Biochemist: The surface this minibinder covers on its target, a DUF1203 domain-containing protein, is mainly a helix and the loop after it.

The target sequence is: MTRFRCVPIPTETADRFRSAGLDDRGNPIRRVTATADGGFPCRHCLRLGQPGESMLLGSYDLPEPRGIYWTPSPIFLHARDCPRAETVDELAPIVRANALVSIRAYDAEHLCLYDLGQVCAGSEAEGPLRRALADPRTRFVNVHTARPGCLLVRVERVPR

The starting binder is: MSKLTPEQQRHMYRGAKRVLAIAEKEGDDSPKLENFTKKQLKRLRRGVRDYEKGKRDFSFLYQ

Modelled complex:
């Protein structure tokens, strides 16, 4: 069974969002209070913002893919200092909790492998994710929300 | 290393200048700046001055 890890954004990025008040594109960071609807997935600790928690919204420059498939993404993260919480061999909680996710596999040249892509409920994403990572063409996977298209988490194979 | 690329540095500089232009015209308490603390605005002012003087470490981004 292909092993994997869900990789949060770097702590340095989270710290920059919190301290500078500007995102990777120079936009003012928005502060919003999380509600009970579950729409505030933190990309640093990989957990949903709970009702009443202060969340930051800003644009994050995805480090990969580079080239023609590159895009920035809006992300939420906790305004408070939260731990960077990588997961191993389990879906990140923010993926599992999401109603509908898009799985996007990329090869060594950072080209999207369309035949390995999948849209599914977040709670059902583990199978498609492991299948995409089992293909030797896949170098890494990004999991996005399906409707707004925002990055939730990067996923990589873990060596045996 | 979380160092910004030259492109990101330019974006951060331009964004900081836009924010500070609002502060200059309307004051630090402008509703348009509600998401910035006074400490953050002071930090942005320092960062802009440093950038214009050729310093590229962008220390205002890491606090």

Structural biologist: That patch mixes charged side chains, exposed backbone and a few nonpolar residues. Every structure and binding effect we discuss is computed, not measured.

Biochemist: What does G47→I do in the binder's second helix?

Structural biologist: G47 has no steady contact with the target. The variant is predicted to bind better and becomes the current lead. I47 only grazes target A20, but binder Q40 now rests on A20, and binder L44 on target L22. Replacing flexible glycine may steady the helix.

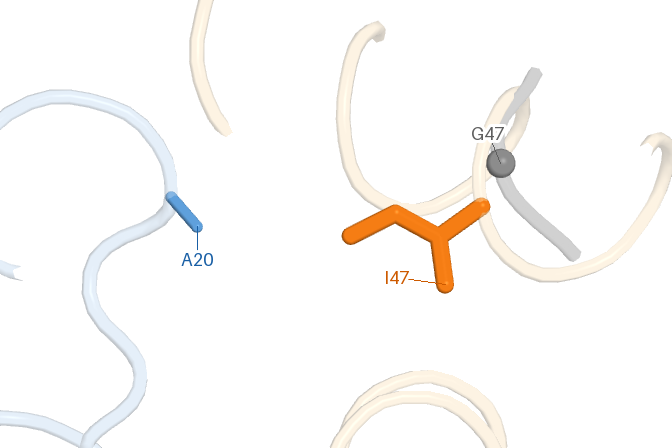
G47→I beside target A20, with the old side chain gray, the new one orange and target residues blue. These views use one predicted model apiece and draw its polar contacts as dashes; the text goes by what most predictions agree on, which may be fewer bonds.

Biochemist: And K3→L + G15→W?

Structural biologist: Loop residue K3 has no lasting contact, while G15, in the first helix, brushes target L22 and G26. Predicted binding is greatly reduced, and no reliable complex emerges. Tryptophan may crowd the target loop, though the pair doesn't isolate it.

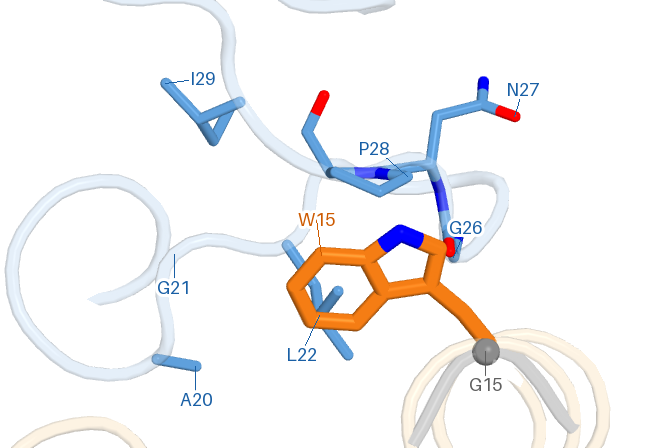
G15→W overlaid on the earlier design's pose, near target L22, G26 and P28.

Biochemist: What about R18→P in the first helix?

Structural biologist: Binder R18 hydrogen-bonds to the backbone of target G26. This variant is predicted to bind worse. That bond goes, as does binder L61's contact with target A20, and proline probably distorts the helix.

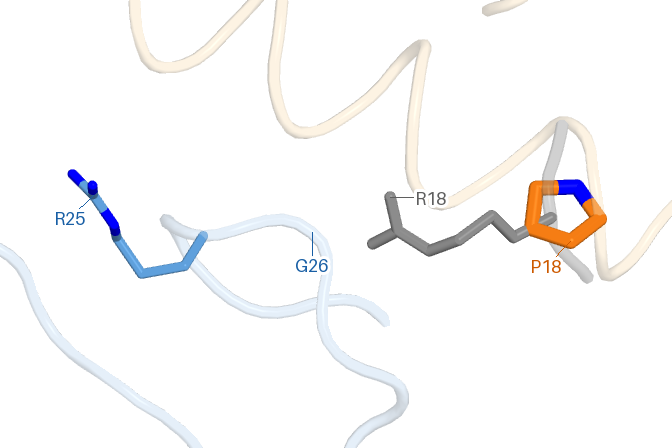
R18→P with target R25 and G26.

Biochemist: How does L4→E fare?

Structural biologist: L4, in the opening loop, lies against target R16. Predicted binding is improved, so we keep the mutation. E4 preserves the contact and adds a salt bridge to R16, a plausible source of the gain. Binder K3 also reaches target E12, binder R43 bonds to target S19, and binder M12 shifts from target L22 to R16.

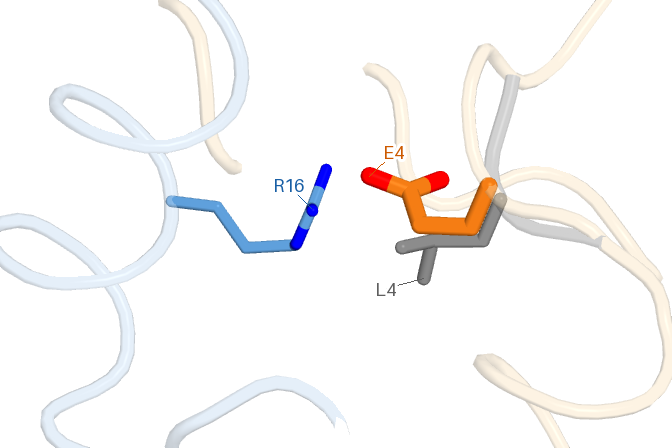
L4→E with target R16.

Biochemist: And M12→F in the first helix?

Structural biologist: M12 leans on target R16. With phenylalanine, predicted binding is reduced. The ring still meets R16, but binder E4 loses its salt bridge, perhaps because the added bulk displaces the arginine.

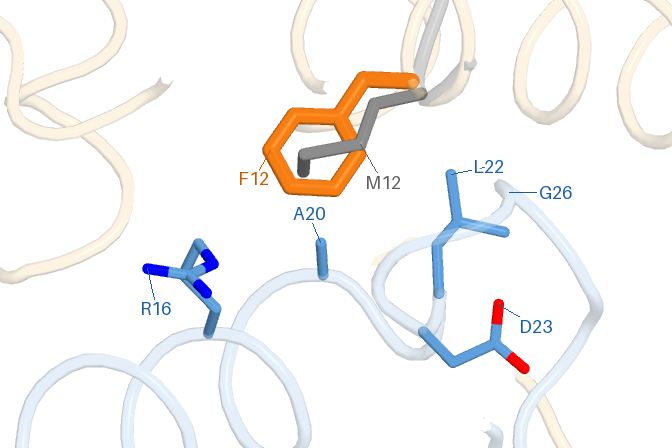
M12→F near target R16, A20 and L22.

Biochemist: What happens with G15→Y?

Structural biologist: G15 lightly touches target L22 and G26. The variant is predicted to bind far worse and cannot be placed with confidence. The helix probably passes too close to the target loop to fit a ring.

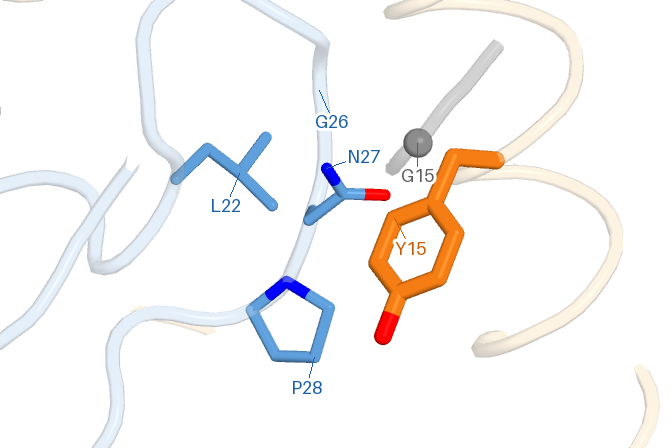
G15→Y with target L22, G26, N27 and P28.

Biochemist: How about Q40→E + K55→N?

Structural biologist: Q40, in the second helix, bonds to the backbone of target R18 and touches target A20; loop residue K55 has no stable partner. Predicted binding is sharply reduced, leaving no trustworthy arrangement. Glutamate cannot donate a hydrogen bond as glutamine does, which may matter, but either mutation could contribute.

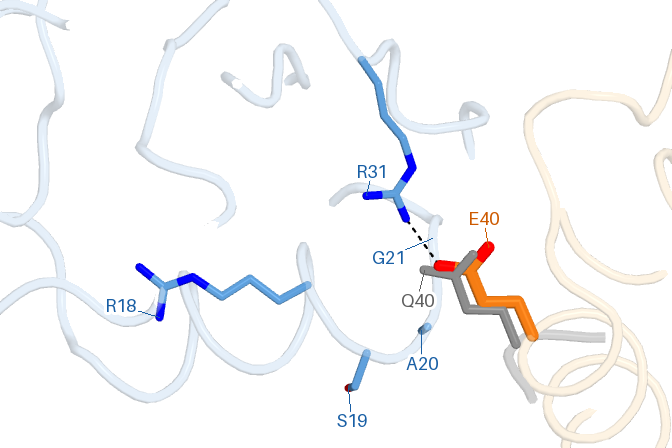
Q40→E near target R18, S19 and A20.

Biochemist: And H11→R + Y62→F?

Structural biologist: H11, in the first helix, lies against target R25 and hydrogen-bonds to it. Y62, in the tail, covers target E12, D15 and R16, bonding to the last. The pair is predicted to bind much worse. R11 forms a salt bridge with target D61 but brings positive charge beside R25, which loses its bridge to binder E7. F62 keeps its packing without the hydrogen bond. Either change might be costly.

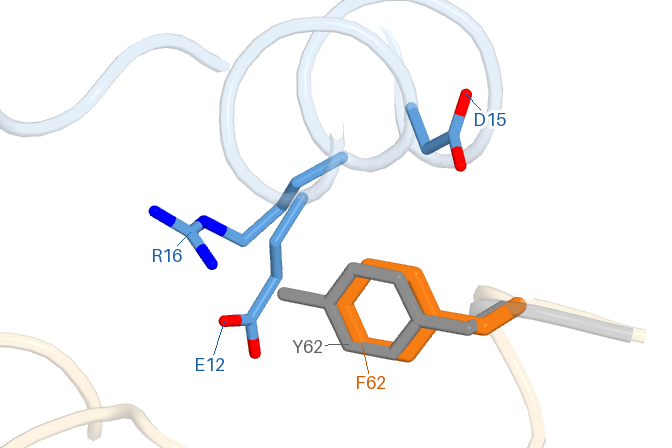
Y62→F with target E12, D15 and R16.

Biochemist: What does F36→L do?

Structural biologist: F36, in the loop between the helices, spans target G21, L22 and P28. Predicted binding is reduced. Leucine reaches only G21, and binder E4's salt bridge disappears. This nonpolar patch seems to suit a broad ring.

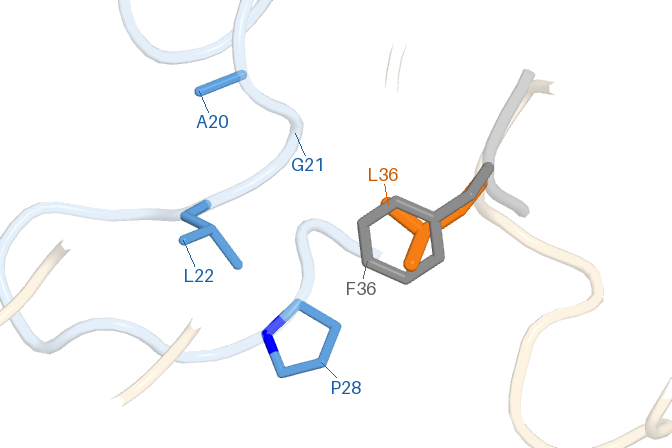
F36→L with target A20, G21, L22 and P28.

Biochemist: And R18→L?

Structural biologist: This again replaces the binder arginine bonded to target G26. Predicted binding is essentially unchanged, and the current lead keeps arginine. Leucine makes no steady contact, so the bond looks dispensable, and proline's penalty more likely came from its effect on the backbone.

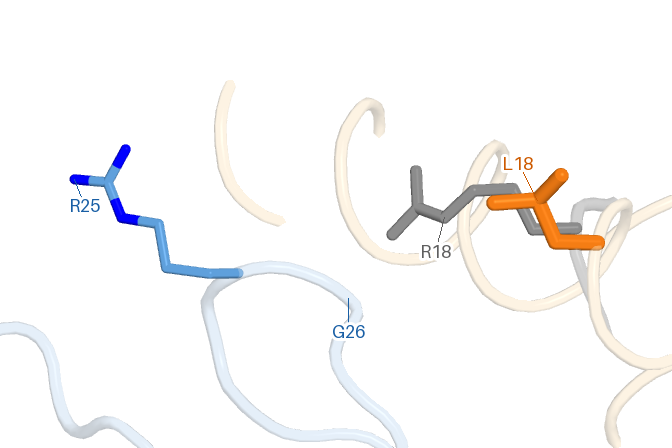
R18→L with target R25 and G26.

Biochemist: What about E4→Y + F36→L?

Structural biologist: E4 pairs with target R16, and F36 covers target G21, L22 and P28. The variant is predicted to bind far worse, with no dependable placement. F36→L alone was milder, suggesting that tyrosine, which cannot form the salt bridge, adds to the damage.

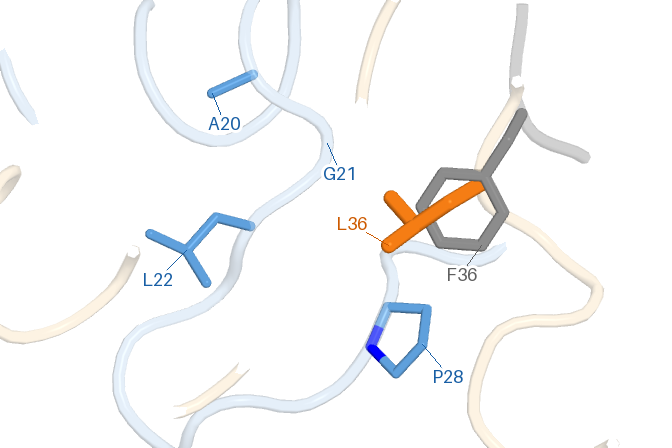
F36→L in the double variant, near target G21, L22 and P28.

Biochemist: And H11→R by itself?

Structural biologist: H11 has its packing and hydrogen bond with target R25. Predicted binding is again greatly reduced, so this mutation suffices without Y62→F. Despite bridging to target D61, R11 probably repels R25. Binder E7 loses its salt bridge, binder F36 leaves target L22, and binder E4 approaches the like-charged target E12.

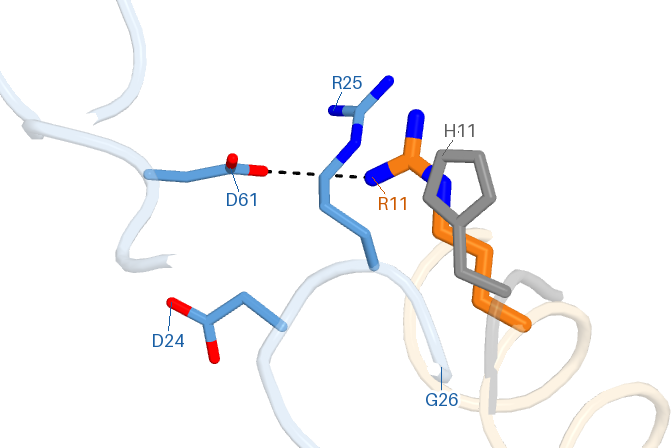
H11→R with target D24, R25, G26 and D61.

Biochemist: How does Q40→F fare?

Structural biologist: Q40 holds the backbone of target R18 and rests on target A20. The variant is predicted to bind much worse, and its position on the target is uncertain. Phenylalanine cannot make that hydrogen bond and may be too bulky.

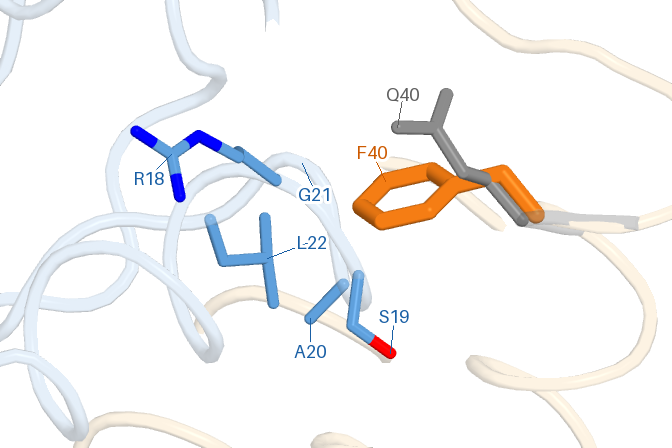
Q40→F overlaid on the earlier design's pose, near target R18, S19 and A20.

Biochemist: And Q40→A?

Structural biologist: The same contacts with target R18 and A20 are involved. Predicted binding is severely reduced, again without a credible complex. Bulk cannot explain this one; all the replacements tried here lack glutamine's amide, which points to its hydrogen bond.

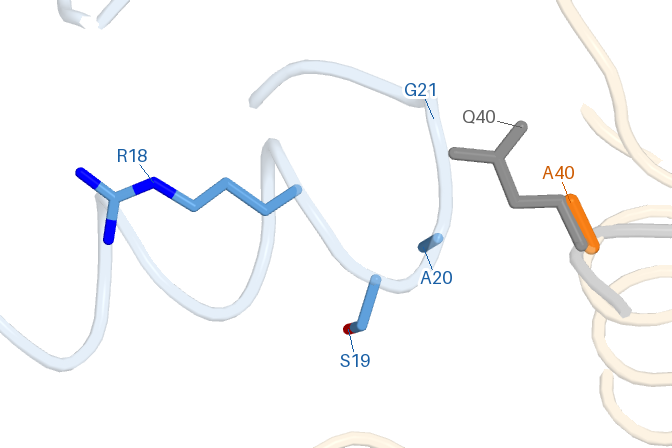
Q40→A with target R18, S19, A20 and G21.

Biochemist: What about M12→L + K17→R?

Structural biologist: In the first helix, M12 touches target R16, while K17 has no regular contact. The pair is predicted to bind better and becomes the current lead. L12 meets both target R16 and L22, while R17 stays unengaged. Binder H11 gains target D24 and binder L44 gains target A20, although binder E4's salt bridge is lost. Leucine's fit is a plausible explanation, but neither mutation is tested alone.

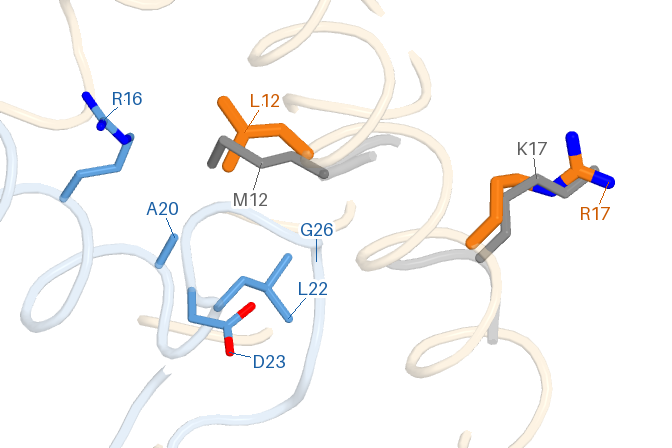
M12→L + K17→R, with target R16, A20 and L22.

Biochemist: And R43→Q in the second helix?

Structural biologist: R43 lies against target S19 and bonds to its backbone. Predicted binding is improved, and the mutation stays. Q43 only skims S19, so its own contacts don't explain the gain. Binder E4 regains its bridge to target R16, binder Q8 bonds to target D61, and binder Q63's backbone bonds to target D15, while binder Y62 releases R16. The benefit may come from that rearrangement.

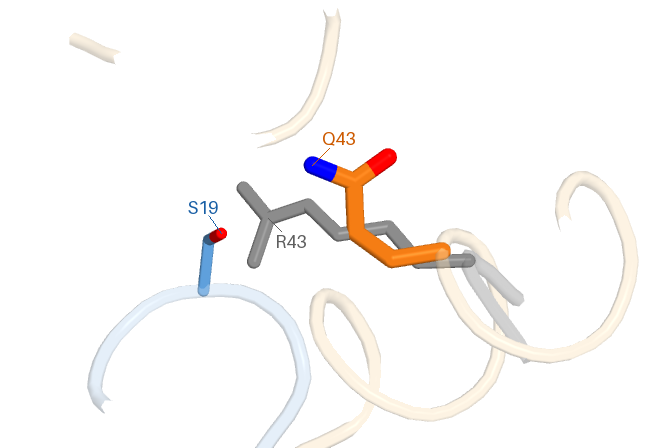
R43→Q with target S19.

Biochemist: Which design comes out best overall?

Structural biologist: The one carrying L4→E + M12→L + K17→R + R43→Q + G47→I. It is predicted to bind far better than the start, with a confidently modelled interface.

Its sequence is: MSKETPEQQRHLYRGARRVLAIAEKEGDDSPKLENFTKKQLKQLRRIVRDYEKGKRDFSFLYQ

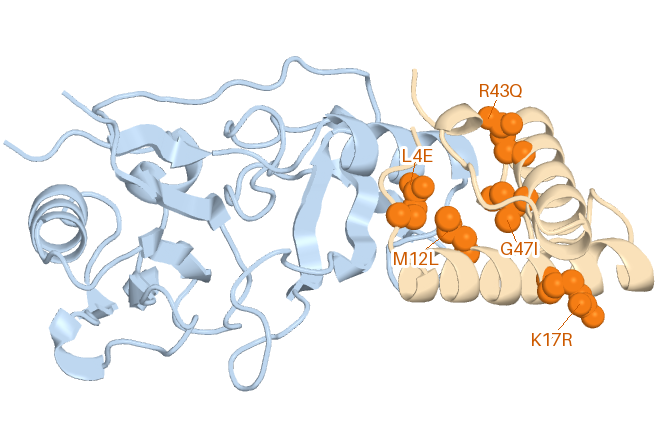
The final complex, with the target pale blue, the binder pale orange and side chains that differ from the start as orange spheres.

Biochemist: So what does this target want from a binder?

Structural biologist: The predictions favor glutamine at binder position 40 to bond to the target's backbone, histidine at 11 against target R25 with binder E7 supplying the opposite charge, and phenylalanine at 36 across target G21, L22 and P28. They also favor glutamate at 4 beside target R16, isoleucine over glycine at 47, glutamine over arginine at 43 and, less certainly, leucine at 12 between target R16 and L22.

They argue against aromatic rings at binder positions 12 and 15, where glycine at 15 seems to allow a close approach. They also disfavor arginine at 11, giving up the amide at 40, and proline at 18, a position that tolerates leucine.